# Substitutions in a minibinder against a thioesterase domain-containing protein

The target was a thioesterase domain-containing protein from unclassified Betaproteobacteria.

Target sequence: MQLKPLPGAQEFSWPIRVYYQHTDAGGMVFHGKYLDFMEAARAEMLQSLGFDLGEMMRRDRVIFVVHTLQITYHKPALLNDLLAVTARTVEVRRARLVMEQQVRRDEEILVSAGLTLACLQGETRQPIAVPRALATKLQEQT

Starting binder sequence: MKKKKILVSFYDEDDLKEALKFLDEYINSFNVTVTFILTSAPDDMSAEEFEKLLEKVDDEDEDD

Co-folded model of the target and the binder:
Amino acid sequence: MQLKPLPGAQEFSWPIRVYYQHTDAGGMVFHGKYLDFMEAARAEMLQSLGFDLGEMMRRDRVIFVVHTLQITYHKPALLNDLLAVTARTVEVRRARLVMEQQVRRDEEILVSAGLTLACLQGETRQPIAVPRALATKLQEQT
Amino acid sequence: MKKKKILVSFYDEDDLKEALKFLDEYINSFNVTVTFILTSAPDDMSAEEFEKLLEKVDDEDEDD
Repeated sequence: MQLKPLPGAQEFSWPIRVYYQHTDAGGMVFHGKYLDFMEAARAEMLQSLGFDLGEMMRRDRVIFVVHTLQITYHKPALLNDLLAVTARTVEVRRARLVMEQQVRRDEEILVSAGLTLACLQGETRQPIAVPRALATKLQEQT
Repeated sequence: MKKKKILVSFYDEDDLKEALKFLDEYINSFNVTVTFILTSAPDDMSAEEFEKLLEKVDDEDEDD
């Protein structure tokens, strides 16, 4: 499946295929793996905006960490499901990003989350401002 | 479907993942909807200290 955002209110979405490594013996995804799927989708969202997390760490000395998370598990994903993992920016603060994410199978919502990311200086781990160019692009999406 | 909400603060995502691993079978076996809450801070910093530092940056003027 090739995911292509539509103009306007459409949220970023990233495809993830469920493999054996993600599942228990019964073929259901381990609950902790959804956190990894959501993190990957956030990384791919930034990449789609032209921001490479590796360059941000090395060049800008900036990292993002999860500050708060509320995650709700509705239904399990299964072996060989093709998931759509979404990411939507709700609010951009100077040192924080407020986001909503979902894991979907077709139109069915399996997992939903609200979260904030904190922008930190990579060495000191002190809060710093989100890079201006990134903050501008994220704000255009709210 | 009945929804259960578990309000447990985790200060480390790895601790949350460990708790989820412990609960995997329970959640699946009982077909329940479960919510978890995480509030994290960097090592050696309390959640309150981290929030204060974040608020300071969020409130800073650009002209300094």

All structures and binding outcomes described here were computed rather than measured.

## The helices and the pairing strand

Step 1. Asn28Leu/Asp58Tyr was predicted to destabilize the complex. In the binder's second helix, Asp58 had rested against target Arg93, hydrogen-bonded to the backbone of Arg94 and Ala95, and formed a salt bridge with Arg96. Tyrosine only grazed Arg94. In the first helix, Leu28 lost the contact that asparagine had made with target Met28. Removing a carboxylate from an arginine-rich patch was a plausible cause, although the substitutions were not separated. The starting sequence remained the working design.

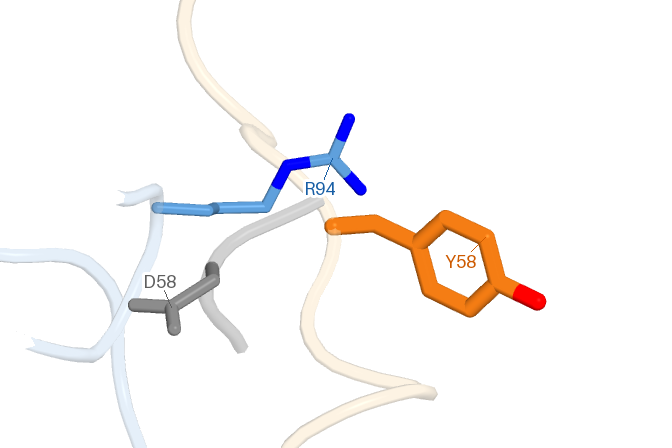
Asp58Tyr beside target Arg94, with the old binder laid onto the new pose, the old side chain gray, the new one orange and target residues blue. Here and below, any dashes link polar atoms that lie close in one sampled model; the description keeps to bonds found in a majority of the models.

Step 2. Glu55Arg gave no change in predicted binding and was not kept. Either side chain at this second-helix position only brushed target Arg96, which probably explained why reversing the charge mattered so little.

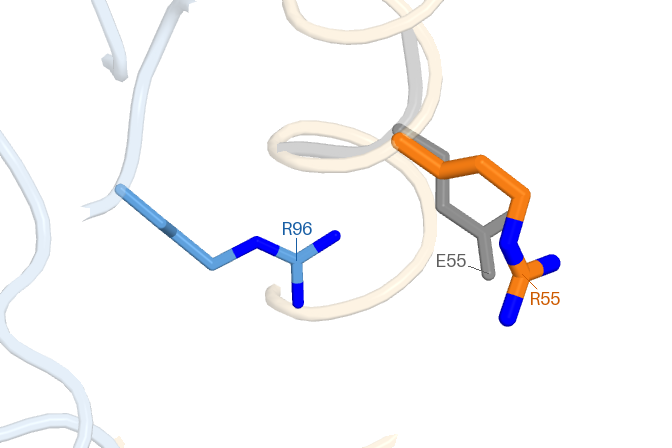
Glu55Arg near target Arg96.

Step 3. Leu38Met was evaluated next, and the result was modelled to bind about as tightly as the working design. This residue in the binder's second strand kept its backbone pairing and packing with target Leu69, and methionine also reached Val66. The added contact brought no evident benefit, so leucine stayed.

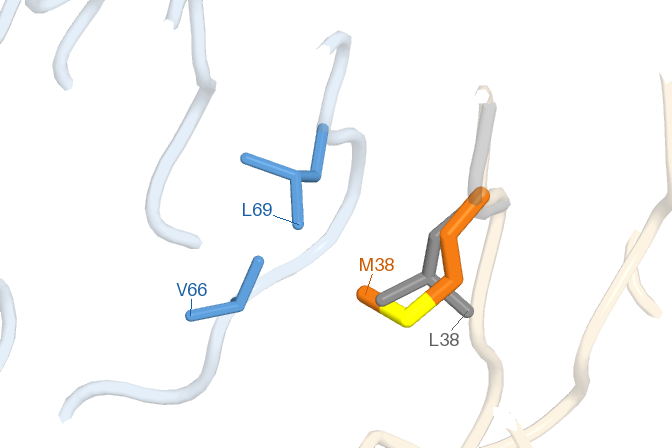
Leu38Met with target Val66 and Leu69.

Step 4. Taken as a pair, Ser40Asp/Asp58Ser appeared to strongly disfavor predicted binding. The binder could not be placed reliably, leaving its new contacts unknown. Ser40, in a binder loop, had hydrogen-bonded to the backbone of target Val66 and His67, while Asp58 had held the target's Arg93 to Arg96 segment. Disturbing either site could have been responsible.

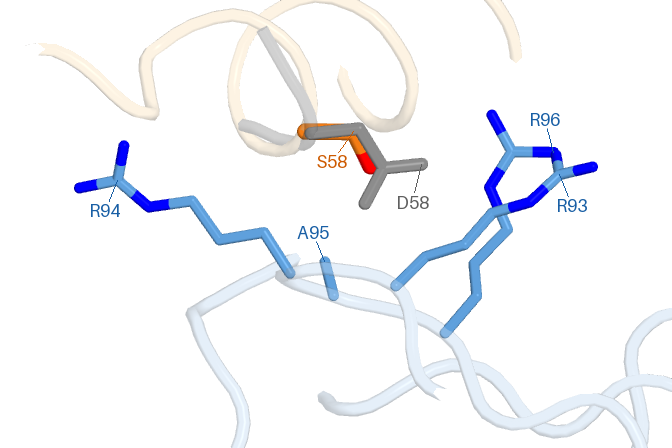
Asp58Ser with target Arg93, Arg94, Ala95 and Arg96.

Step 5. In terms of predicted binding, Glu13Leu left the binder on par with the working design and was not adopted. The first-helix glutamate had only skimmed target Leu35 and Val66, and leucine found no lasting partner. The salt bridge from binder Lys17 to target Asp36 also disappeared, suggesting that it was dispensable.

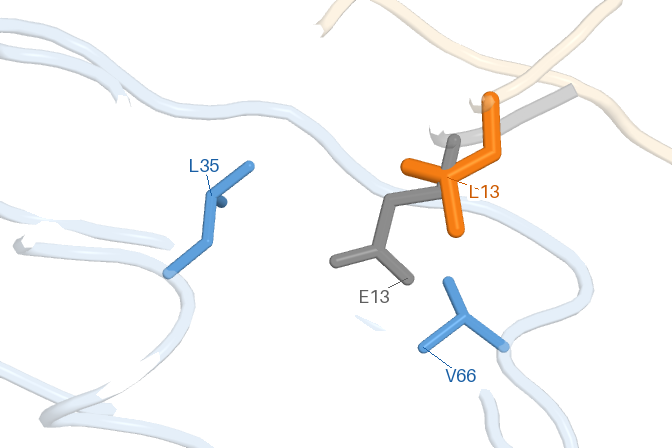
Glu13Leu near target Leu35 and Val66.

## The second helix at target His67 and Pro127

Step 6. Phe50Gln appeared detrimental to modelled binding. The binder's phenylalanine had lain against target His67, Ala118, Leu120 and Pro127, whereas glutamine made only glancing contact there. A flexible polar amide was probably a poor replacement for an aromatic ring on this largely nonpolar surface.

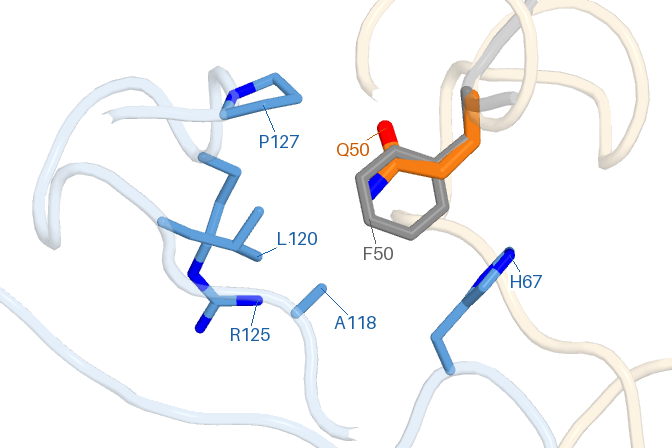
Phe50Gln with target His67, Ala118, Leu120, Arg125 and Pro127.

Step 7. The computed outcome of Leu54Phe/Glu60Asn was a less stable complex. Phe54 kept leucine's contacts with target His67, Arg96, Ala118 and Pro127 and added Ala95. However, binder Phe50 came away from Ala118 and Pro127, and binder Glu51 lost its hydrogen bond to His67. In the binder's tail, Asn60 gave up glutamate's salt bridge and backbone hydrogen bond to target Arg94. Crowding by the ring, the lost charge, or both may have contributed.

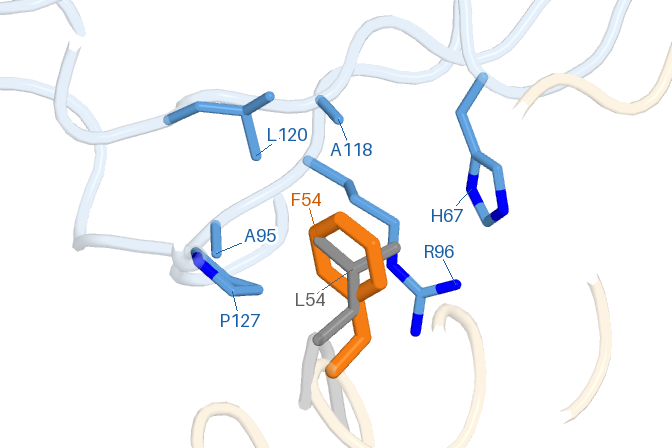
Leu54Phe among target His67, Ala95, Arg96, Ala118, Leu120 and Pro127.

Step 8. Asp24Ser/Leu54Tyr gave a worse predicted binder. In the first helix, Ser24 still hydrogen-bonded to target His31 but lost aspartate's bond to that residue's backbone and its packing against Phe30. Tyr54 reached the backbone of target Cys119 but left His67, while binder Phe50 and Val57 lost contact with target Pro127 and Ile128, respectively. An aromatic residue at position 54 again seemed to unsettle its neighbors, though its effect was not isolated.

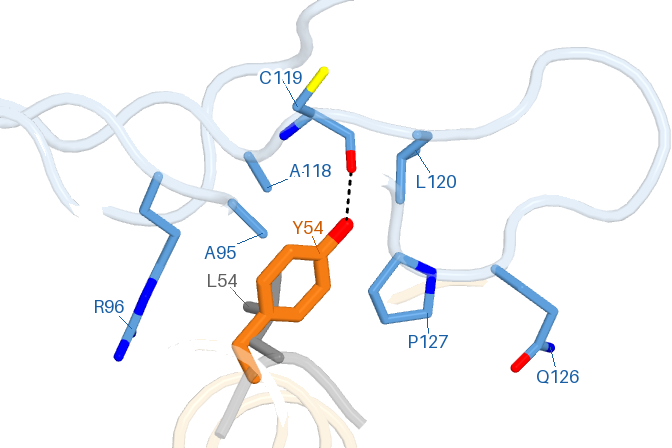
Leu54Tyr with target residues including Ala95, Arg96, Cys119 and Pro127.

## The first helix and the strand near target Tyr73

Step 9. With Leu20Ile, the binder was predicted to bind more tightly than the working design. Leucine in the first helix had touched target His31, Gly32 and Tyr73, while isoleucine touched only His31. Binder Lys3 gained a hydrogen bond to the backbone of target His74, but the binder lost its Lys17 salt bridge and Leu38 packing, and its Asp24 came close to the target's like-charged Asp24. These contacts did not readily explain the gain. Ile20 was carried forward.

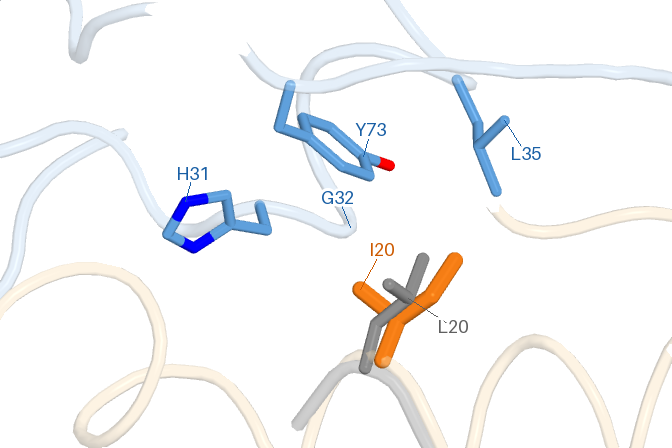
Leu20Ile with target His31, Gly32, Leu35 and Tyr73.

Step 10. Taken on its own, Lys17Pro appeared to disfavor computed binding severely. Lysine had by then only grazed target Leu35, and proline made no stable contact. Although the binder's Leu16 and Ile20 gained packing, its Lys3 lost the bond to target His74 and its Asp24 left target Phe30. Proline lacks the amide hydrogen that a helix uses, so distortion of the first helix was a likely cause.

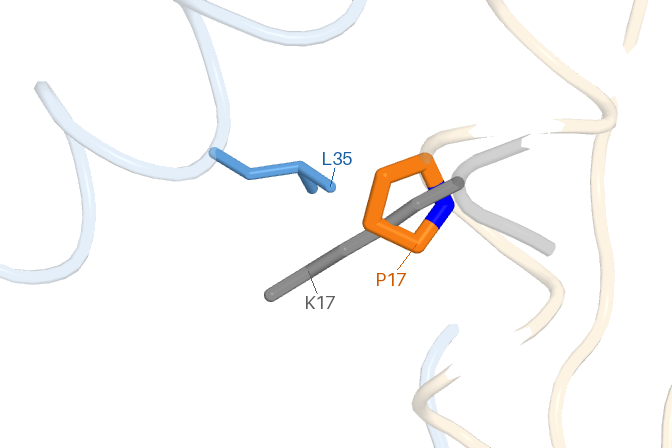
Lys17Pro near target Leu35.

Step 11. In terms of expected binding, Val34Pro made the binder superior to the working design. This second-strand residue kept its backbone hydrogen bond with target Tyr73, presumably through its carbonyl, and its ring now also rested against that tyrosine. Proline may have both added nonpolar contact and stiffened a suitable backbone shape. Elsewhere, binder Glu62 gained a salt bridge with target Arg132, and binder Pro42 left target Arg125. Pro34 joined Ile20 in the working design.

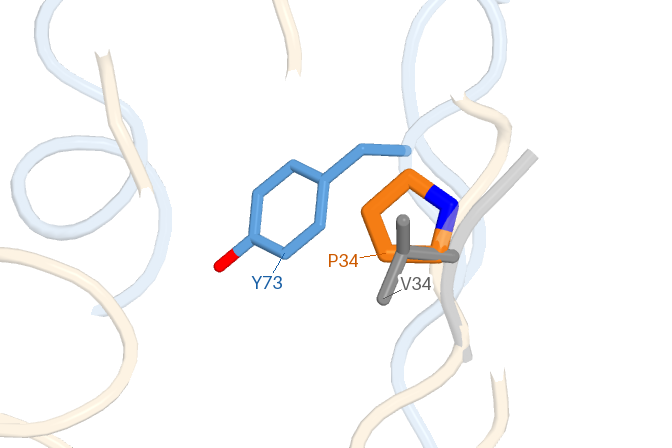
Val34Pro beside target Tyr73.

## The helical faces on either side of the strand

Step 12. Leu53Lys appeared inconsequential for predicted binding and was not retained. Lysine preserved this second-helix position's contact with target Pro127, probably through its aliphatic stem. New packing and a hydrogen bond with target Gln126 gave no net advantage.

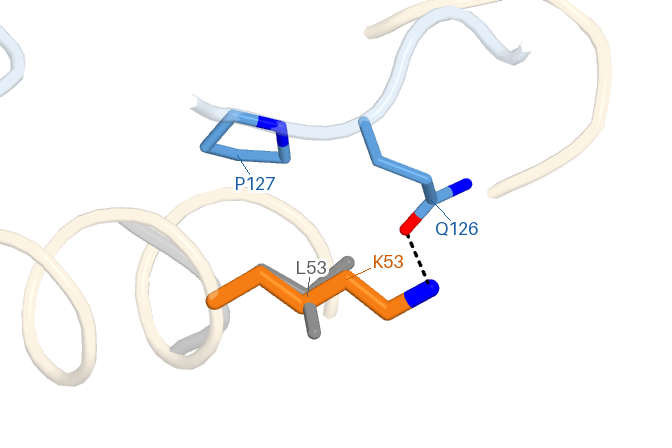
Leu53Lys with target Gln126 and Pro127.

Step 13. Asp24His/Phe50Tyr was predicted to stabilize the complex. Binder His24 preserved the packing against target Phe30 and His31 and the hydrogen bonds to the side chain and backbone of His31. It also hydrogen-bonded to target Asp24, where the binder's aspartate had faced a like charge. Tyr50 stayed against target His67 but lost Ala118, Leu120 and Pro127. Relief of repulsion was a plausible explanation, but neither substitution was tested alone. The serine of step 8 had also been uncharged, but had not preserved the same contacts. His24 and Tyr50 both entered the working design.

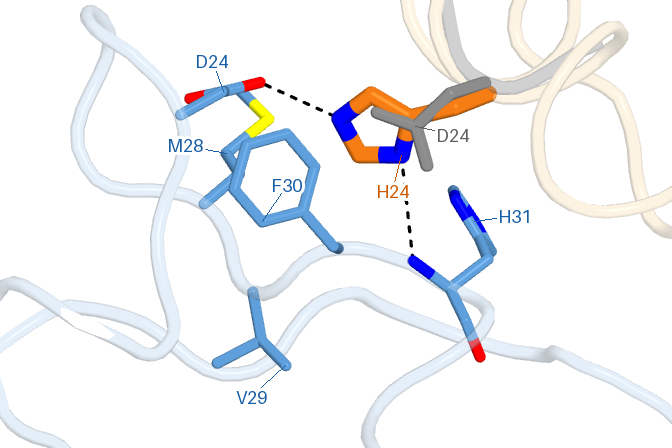
Binder Asp24His with target Asp24, Met28, Val29, Phe30 and His31.

Step 14. Lys21Asp/Asp58Asn gave a worse binder in the predictions. Asn58 still engaged target Arg94 but lost the Arg96 salt bridge, the Ala95 backbone bond and the Arg93 contact. A new bridge from binder Glu55 to Arg96 apparently did not compensate. In the first helix, Asp21 only brushed target Gly32, where lysine had had no consistent partner. The result again suggested a need for a carboxylate at position 58, though that position was never changed alone.

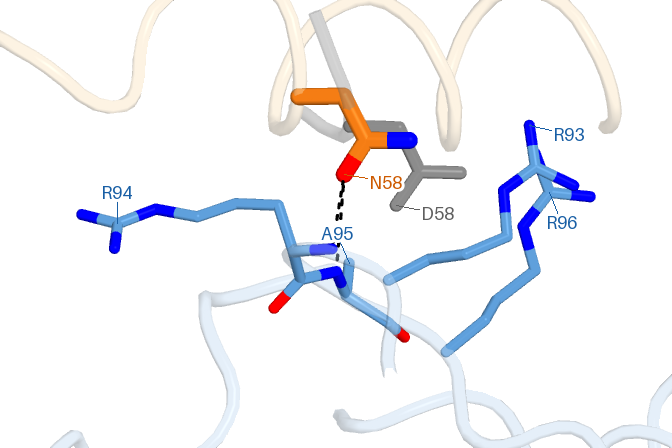
Asp58Asn with target Arg93, Arg94, Ala95 and Arg96.

Step 15. When Ile27Leu/Leu54Ala was evaluated, it was modelled to bind far more loosely than the working design. Leu27 in the first helix met target His31 as isoleucine had, although binder His24 lost its own packing there. Ala54 still touched target Arg96 and Pro127 but no longer reached His67. Alanine probably left the site underfilled, but Leu27 may have shared in the loss.

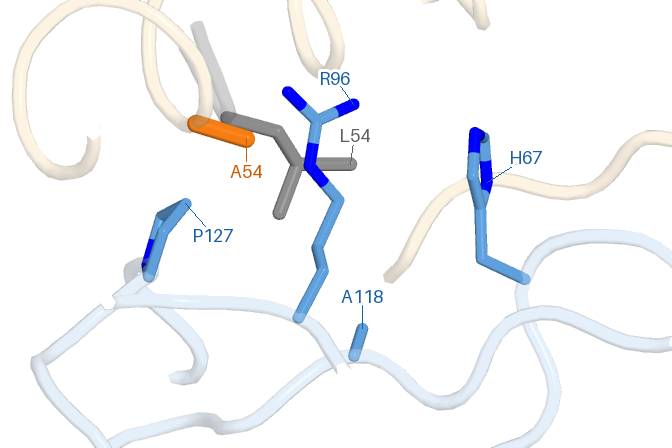
Leu54Ala with target His67, Arg96, Ala118 and Pro127.

Step 16. On its own, Leu16Gln appeared to disfavor predicted binding by a wide margin. The first-helix leucine had only lightly touched target Leu35 and Leu69, and glutamine held no persistent contact. Binder Lys3 lost its bond to target His74 and binder Glu13 approached the like-charged target Glu39, while the binder's Lys17 salt bridge returned. These shifts hardly explained so large a loss. Leucine may have supported the binder's own fold or the seating of the helix.

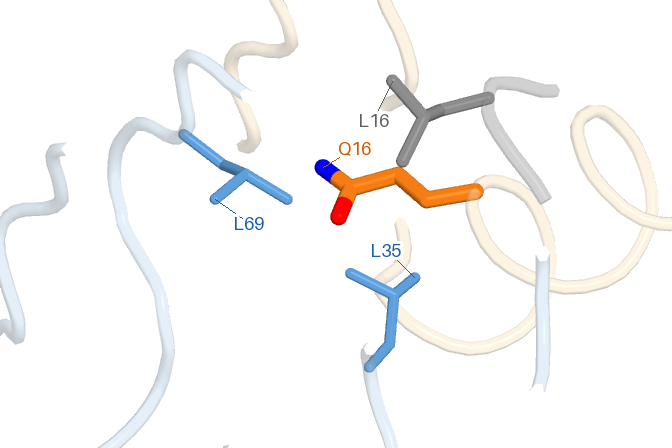
Leu16Gln near target Leu35 and Leu69.

## The whole interface

The best design carried Leu20Ile/Asp24His/Val34Pro/Phe50Tyr. It was predicted to bind far better than the starting design, with a confidently modelled interface.

Final binder sequence: MKKKKILVSFYDEDDLKEAIKFLHEYINSFNVTPTFILTSAPDDMSAEEYEKLLEKVDDEDEDD

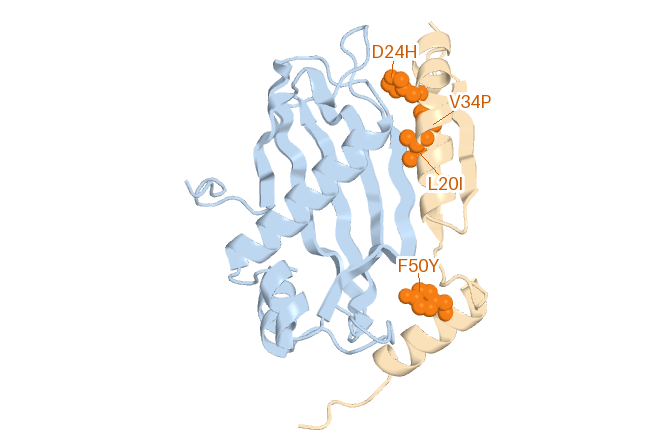
The final complex, with the target pale blue, the binder pale orange and side chains that differ from the start shown as orange spheres.

The predictions favored a binder strand and adjoining loop, from Pro34 to Ser40, paired with the target backbone from Tyr73 to His67 and flanked by helices. Proline suited position 34, and leucine or methionine suited 38. In the first helix, they favored nonpolar Leu16, branched Ile20 and a side chain at 24, such as histidine, that could pack against target Phe30 and His31 while hydrogen-bonding to target Asp24. In the second helix, they favored an aromatic ring at 50 against target His67, a medium-sized aliphatic residue at 54 and aspartate at 58 against the arginine-rich segment. The evidence for positions 24, 54 and 58 came only from paired substitutions.

The predictions argued against proline at helical position 17, glutamine at 16 or 50, aromatic residues or alanine at 54, and loss of the charge at 58. The substitutions tried at binder positions 13, 53 and 55 made little predicted difference.